# Editing a minibinder against a DUF6378 domain-containing protein

The surface this binder covers on its target, a DUF6378 domain-containing protein, is mostly helical. It mixes lysines, arginines and acidic residues with exposed aromatic side chains. The binder is a helical protein of 69 residues. All structures and binding outcomes here come from computation, and none has been measured.

Target sequence: MKYKYLKGSADYFNGHEDAVLAVKSATSGKIHYLSADYAGRDKDIEKAGDIVIAHREPVTDDDLNWRIISTEALITERGSRYGKFKDGAEIMRSLKRVMHDAEGWNNLTASQKEALDMIQHKIGRILNGDPTYDDSWKDIAGYATLIVNELNEEVR

Starting binder: SNLTDEEAEAAFDTSMDVLHEMVMSGELTYEQKDQATDLMYQLGDANKLGVFNVPKDVIRERFRELFGL

Structure prediction before any mutation:
Amino acid sequence: MKYKYLKGSADYFNGHEDAVLAVKSATSGKIHYLSADYAGRDKDIEKAGDIVIAHREPVTDDDLNWRIISTEALITERGSRYGKFKDGAEIMRSLKRVMHDAEGWNNLTASQKEALDMIQHKIGRILNGDPTYDDSWKDIAGYATLIVNELNEEVR
Amino acid sequence: SNLTDEEAEAAFDTSMDVLHEMVMSGELTYEQKDQATDLMYQLGDANKLGVFNVPKDVIRERFRELFGL
Repeated sequence: MKYKYLKGSADYFNGHEDAVLAVKSATSGKIHYLSADYAGRDKDIEKAGDIVIAHREPVTDDDLNWRIISTEALITERGSRYGKFKDGAEIMRSLKRVMHDAEGWNNLTASQKEALDMIQHKIGRILNGDPTYDDSWKDIAGYATLIVNELNEEVR
Repeated sequence: SNLTDEEAEAAFDTSMDVLHEMVMSGELTYEQKDQATDLMYQLGDANKLGVFNVPKDVIRERFRELFGL
């Protein structure tokens, strides 16, 4: 089942495939996992003074049909030039798919996944654009540095 | 009012920057950004998402609407 994540890290739901909420008990400090089928859960959480630390909901058909307001004339005119932009987006999708399909992807933290996704996006910009434009190269270096700094911040 | 490939690519890149900023601020999780990114790539058209040639604040509101924020 595909989920949209509304609050907190998805890592809270590892091993809890049917849970939509991770809630920290105000009394025990323990994390509890609640399913979508729990009616009245929001009121019970509020009454107990518990803290929602992660929240996700199933992706709906409406979510998949998400529409941002667009101008129909603008879409029609750009359709004739759409091919190059679509080719660039397909490069970026393909790079993301290869990374996410690797078994090692599941061992990464959320920050590591985010950094790699931004790096692959900038790789796509370089491949579809002018490789001598150095802003994409600087961005790649920046995202990699963010992770190096994060790893070093563990008491170094 | 024809858009160049560069203008279309810039809008897509700006939207990715907005999503990244929302993750770094804690407004979105990585998984929410990943979902939005997949939608953007599947559509292959920043115009259908309504994110072309609009301010970052409008782009943020589009993504808030997607996630019920």

Each step is made on the best design so far and compared with it.

## Aspartate 34 to glutamine

What happens when aspartate 34, in the binder's second helix, becomes glutamine? Predicted affinity increases, and the edit is kept. The aspartate forms a salt bridge with target Lys96 but sits close to the like charge of target Asp117. In a shifted pose, neutral glutamine hydrogen-bonds to both, so relief of repulsion is a likely explanation.

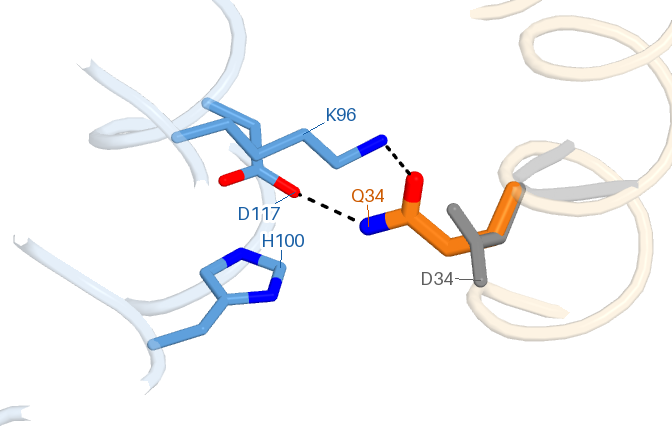
Aspartate 34 to glutamine near target Lys96, His100 and Asp117, with the old side chain gray, the new one orange and target residues blue. Throughout, dashed lines are the polar contacts of just the one model drawn; the text goes by what most predictions agree on, which may be fewer bonds.

## Leucine 49 to phenylalanine

How does the binder's third helix take leucine 49 to phenylalanine? The predicted effect is neutral, so leucine stays. Leucine rests against target Trp66, whereas the ring finds no lasting partner. The pose moves, and new contacts with target Lys7 may offset the lost packing.

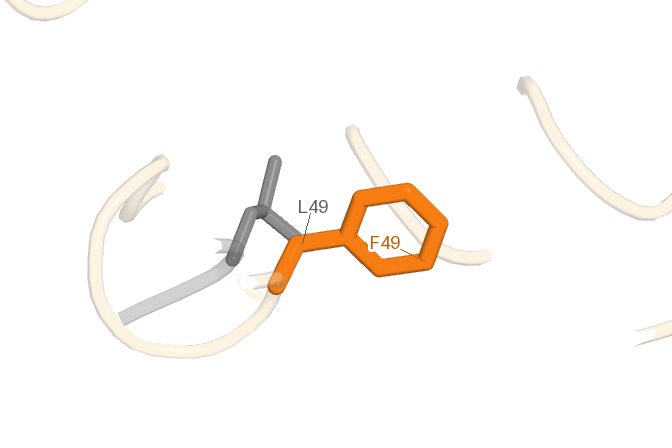
Leucine 49 to phenylalanine, with no target residue close enough to draw.

## Glutamate 9 to phenylalanine

What follows from glutamate 9 to phenylalanine in the binder's first helix? The two designs are about level by the score, and the edit is dropped. Glutamate lies against target Lys84 and Phe85, pairs with Arg125 and hydrogen-bonds to Asn128. In a shifted pose the ring touches Phe85 and Gly88, apparently an even trade of polar bonds for packing.

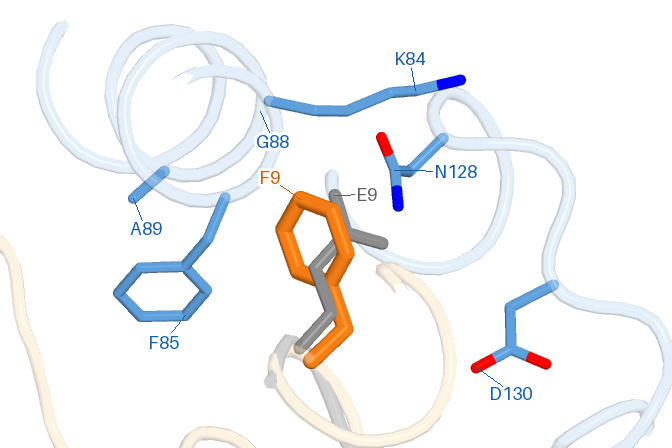
Glutamate 9 to phenylalanine near target Lys84, Phe85, Gly88 and Asn128.

## Alanine 10 to aspartate

What does alanine 10 to aspartate do in the same helix? It is expected to help and is carried forward. Alanine only grazes target Arg125, while aspartate forms a salt bridge with it as the pose adjusts. An added acid plausibly suits this positively charged patch.

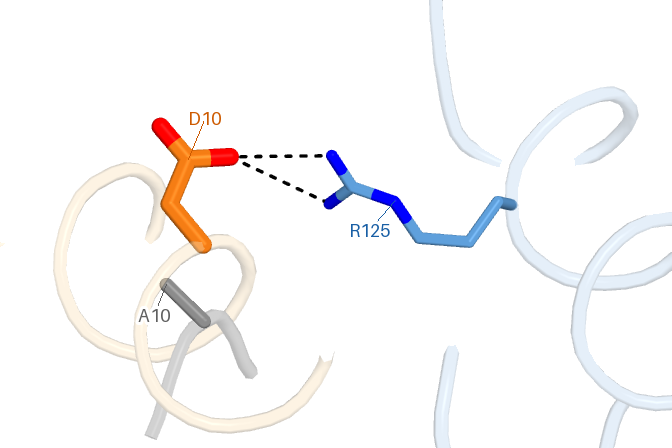
Alanine 10 to aspartate beside target Arg125.

## Aspartate 13 to tyrosine

One turn along, what comes of aspartate 13 to tyrosine? Predicted affinity decreases sharply, and aspartate stays. It hydrogen-bonds to target His121 and forms salt bridges with Lys122 and Arg125. The tyrosine variant yields no reliable pose, so its contacts are unknown, but a bulky neutral ring is probably a poor substitute in this charged network.

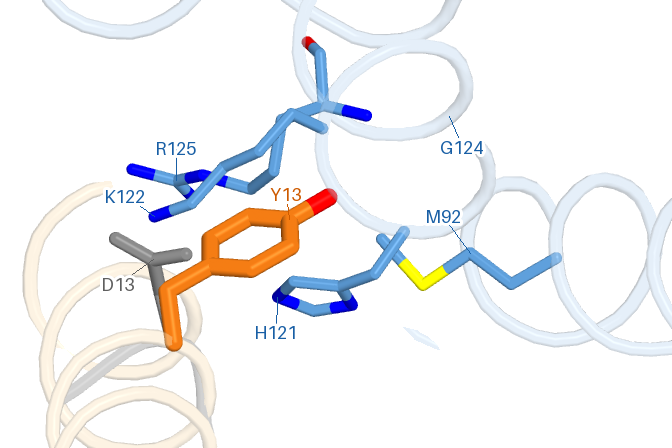
Aspartate 13 to tyrosine, laid onto the earlier pose, near target His121, Lys122 and Arg125.

## Asparagine 47 to glycine

How does asparagine 47 to glycine fare in a binder loop? The predicted effect is positive, and glycine is retained. Asparagine leans on target Arg81, whereas glycine's backbone hydrogen-bonds to Tyr82. The pose shifts, bringing binder Asp5 and Ala8 against Tyr82 too. Glycine's small size and backbone freedom may allow this fit.

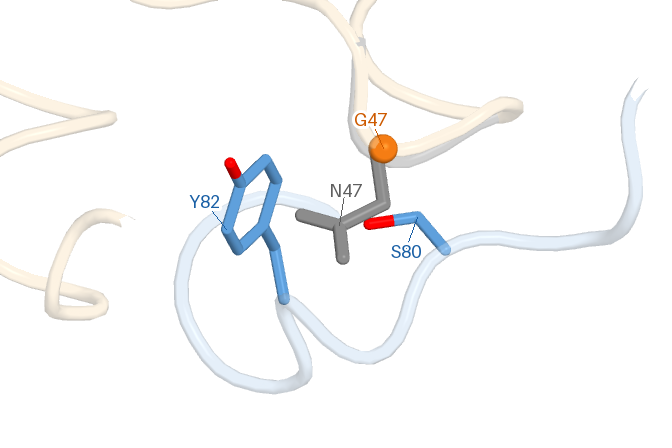
Asparagine 47 to glycine near target Ser80 and Tyr82.

## Leucine 39 to tyrosine

What is the result of leucine 39 to tyrosine in the binder's second helix? The variant is superior by the score and becomes the best design so far. Leucine at this stage touches target Ile68, while tyrosine lies against Trp66. Binder Phe52 also meets Trp66 and Leu49 reaches target Tyr82, though some contacts vanish, including the salt bridge from binder Glu9. Aromatic packing around the tryptophan may outweigh those losses.

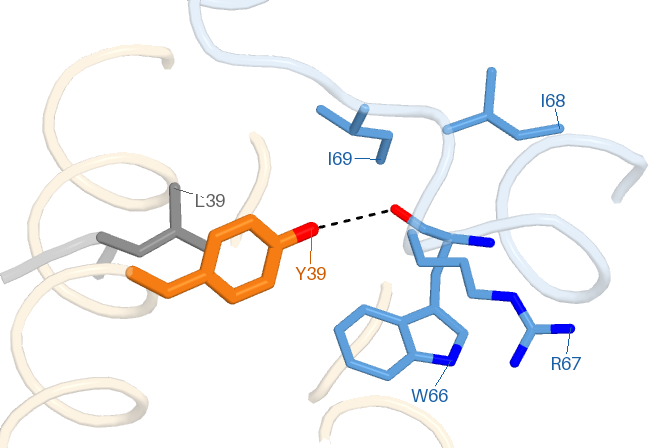
Leucine 39 to tyrosine beside target Trp66, Arg67, Ile68 and Ile69.

## Glutamine 42 to glutamate

What about glutamine 42 to glutamate, further along that helix? Predicted affinity hardly changes, and glutamine remains. It rests on target Leu74, whereas glutamate only brushes Leu74 and Arg93. The new charge forms no salt bridge, which may be why it adds nothing.

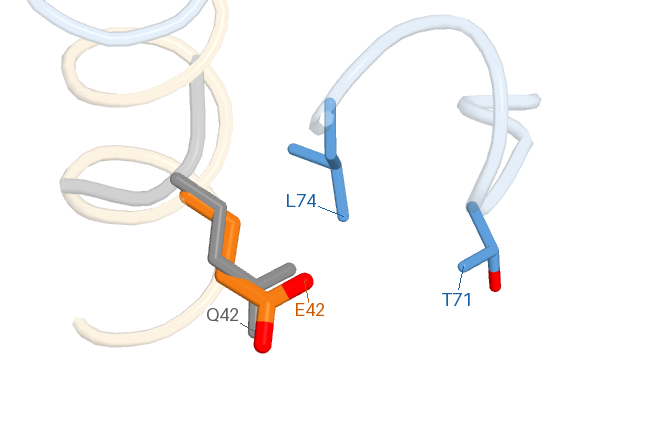
Glutamine 42 to glutamate near target Thr71 and Leu74.

## Aspartate 5 to asparagine, aspartate 13 to asparagine, glutamine 34 to glutamate and alanine 46 to leucine

What happens when the binder's first two helices take aspartate 5 to asparagine, aspartate 13 to asparagine, glutamine 34 to glutamate and alanine 46 to leucine together? The predicted effect is strongly negative, and all are discarded.

In a shifted pose, Asn5 lacks the aspartate's hydrogen bonds to the backbone of target Gly83 and Lys84. Asn13 still touches target Arg125 but loses both salt bridges and the bond to His121. Glu34 pairs with target Lys96 yet puts negative charge beside Asp117 again, and Leu46 loses alanine's contacts with target Leu74 and Glu77. Binder Asp10 also loses its salt bridge. The changes at 13 and 34 echo earlier steps, but no single edit can be blamed.

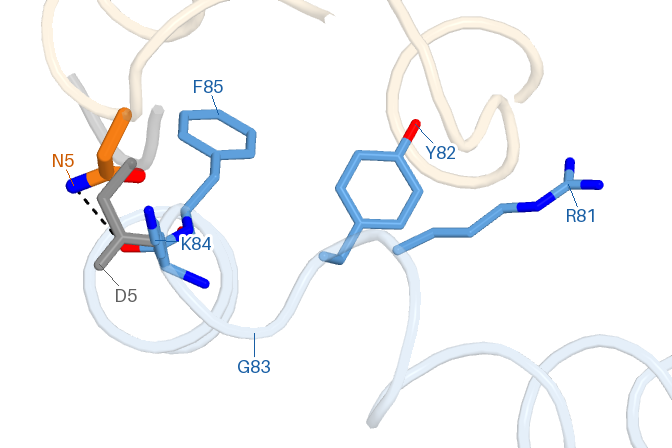
Aspartate 5 to asparagine near target Tyr82, Gly83, Lys84 and Phe85.

## Glutamate 9 to serine

Back in the binder's first helix, how does glutamate 9 to serine do? It is expected neither to help nor to hurt, and is set aside. Glutamate's packing on target Lys84 and Phe85 and its bond to Asn128 give way to hydrogen bonds with the Phe85 backbone and Arg125. One set of contacts seems to stand in for the other.

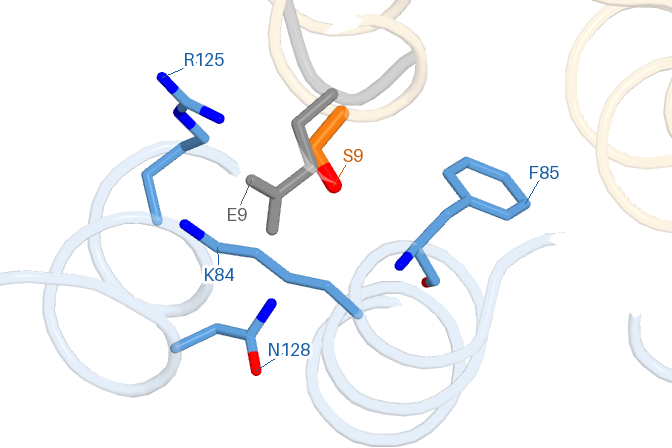
Glutamate 9 to serine near target Lys84, Phe85, Arg125 and Asn128.

## Glutamate 9 to tryptophan

And glutamate 9 to tryptophan? This variant is inferior by the score and is not kept. The large ring touches target Phe85, Gly88, Met92, Arg125 and Asn128, but loses the hydrogen bond to Asn128. Since phenylalanine is tolerated in an earlier design, lost polarity alone is an unlikely cause. Tryptophan may simply be too large, though the contacts do not settle this.

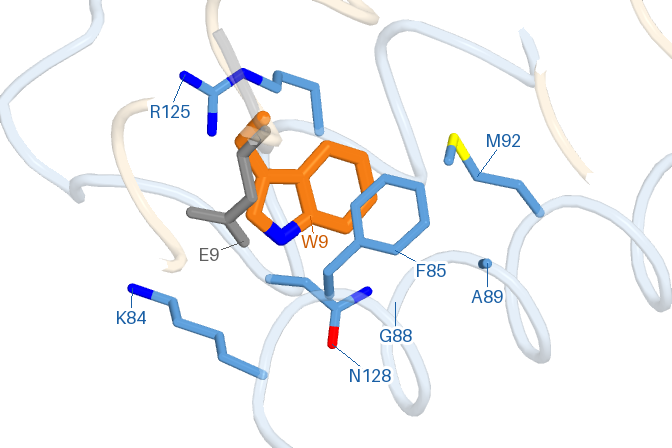
Glutamate 9 to tryptophan near target Phe85, Gly88, Met92, Arg125 and Asn128.

## Threonine 4 to serine

What does threonine 4 to serine do in the loop before the binder's first helix? The predicted effect is negligible, so threonine stays. Neither side chain holds a lasting contact with the target. Binder Asp5 and Gln34 lose some contacts at no evident cost.

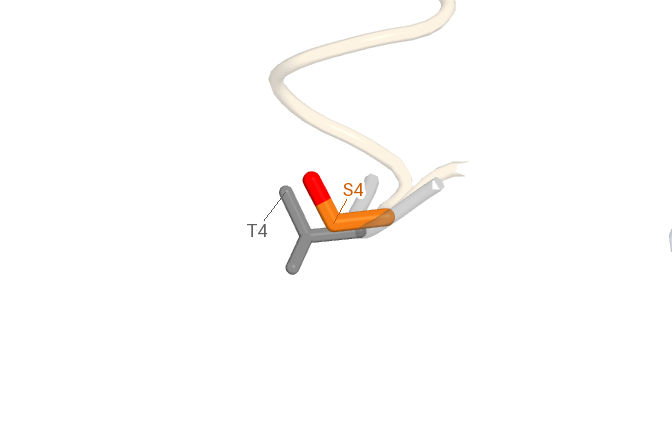
Threonine 4 to serine, with no target residue close enough to draw.

## Arginine 62 to methionine

How does the binder's fourth helix respond to arginine 62 to methionine? Predicted affinity stays about the same, and the edit is left behind. Arginine forms a salt bridge and a hydrogen bond with target Asp63 and lies on Trp66. Methionine keeps Trp66 and adds Leu64, so hydrophobic packing may compensate for the lost charge pair.

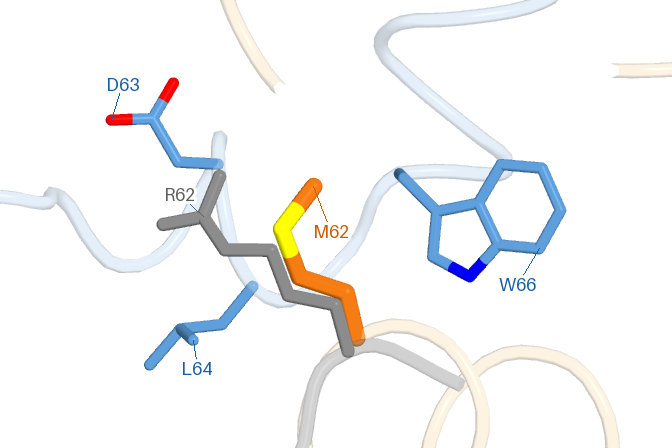
Arginine 62 to methionine near target Asp63, Leu64 and Trp66.

## Alanine 8 to phenylalanine, glutamate 9 to serine, arginine 62 to lysine and glutamate 65 to serine

What happens when the binder's first and fourth helices take alanine 8 to phenylalanine, glutamate 9 to serine, arginine 62 to lysine and glutamate 65 to serine together? Predicted affinity increases, and all are carried forward.

Phe8 keeps alanine's contact with target Tyr82 and also reaches Phe85. Ser9 hydrogen-bonds to target Arg125 instead of Asn128. Lys62 stays against target Asp63 and Trp66 without arginine's salt bridge, while Ser65 gives up glutamate's bonds to target Trp66 and Arg67. Elsewhere, binder Glu6 pairs with target Lys84, and binder Gly47 and Leu49 release Tyr82. Serine 9 alone makes little predicted difference, but the gain cannot be assigned to any one of the other edits.

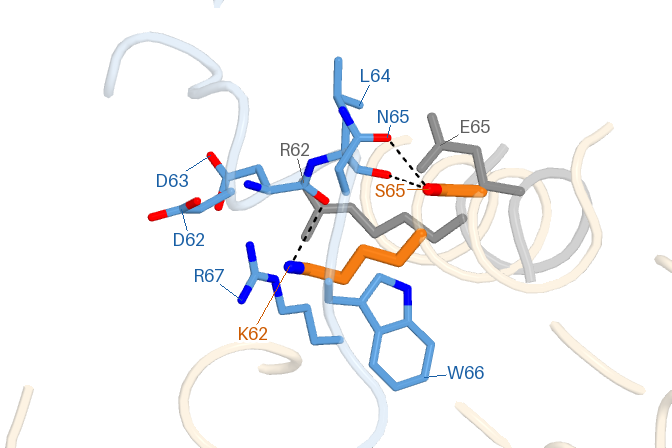
Arginine 62 to lysine and glutamate 65 to serine near target Asp63, Leu64, Trp66 and Arg67.

## Phenylalanine 12 to tyrosine

What comes of phenylalanine 12 to tyrosine in the binder's first helix? It is expected to hurt, so phenylalanine stays. Both rings sit against target Phe85 and His121, and the contacts alone do not explain the result. The added hydroxyl makes no hydrogen bond to the target and may be costly to bury.

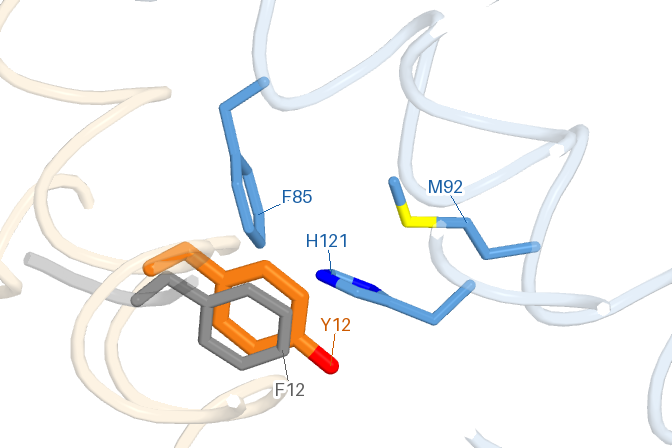
Phenylalanine 12 to tyrosine near target Phe85, Met92 and His121.

## Phenylalanine 12 to leucine

What about phenylalanine 12 to leucine? The predicted effect is neutral, and the edit is not adopted. Leucine touches the same target Phe85 and His121, while binder Met16 gains contact with target Met118. The site appears to need a nonpolar side chain, though not necessarily a ring.

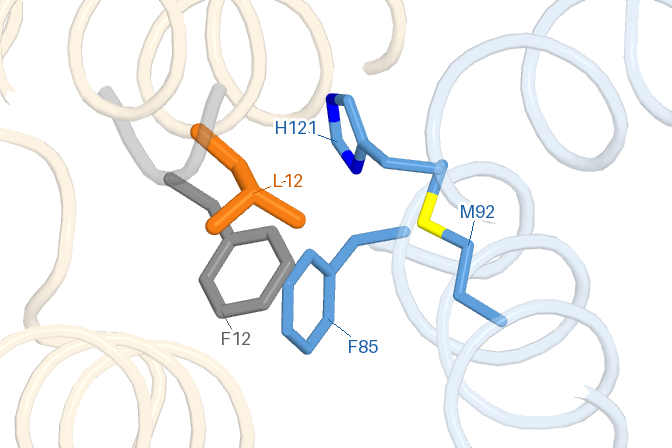
Phenylalanine 12 to leucine near target Phe85, Met92 and His121.

## The resulting design

Which design comes out best? It carries Phe8, Ser9, Asp10, Gln34, Tyr39, Gly47, Lys62 and Ser65. It is far superior to the start by the score, and its interface is predicted with confidence.

Final binder: SNLTDEEFSDAFDTSMDVLHEMVMSGELTYEQKQQATDYMYQLGDAGKLGVFNVPKDVIREKFRSLFGL

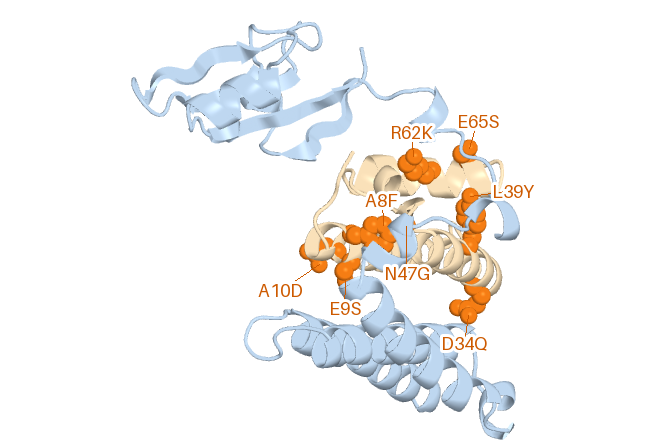
The final complex, with the target pale blue, the binder pale orange and side chains that differ from the start as orange spheres.

## What this target wants from a binder

What do the predictions favor? They favor acids at binder positions 10 and 13, facing target Arg125 and, for position 13, His121 and Lys122. Nonpolar side chains suit the area around target Phe85: phenylalanine or leucine at binder position 12, and possibly phenylalanine at 8, which is tried only in combination.

Around target Trp66, they favor tyrosine at binder position 39, supported by packing from Leu43, Phe52, Lys62, Phe63 and Leu66. Glycine is preferred to asparagine at binder position 47 and glutamine to aspartate at 34, although neither keeps a steady target contact in the final model. Binder His20, Tyr30 and Lys33 hold the patch around target Glu114 in both the starting and final models, but are never varied.

The predictions argue against replacing binder Asp13, placing an acid at position 34 beside target Asp117, adding a hydroxyl to the ring at 12, or putting tryptophan at the otherwise tolerant position 9.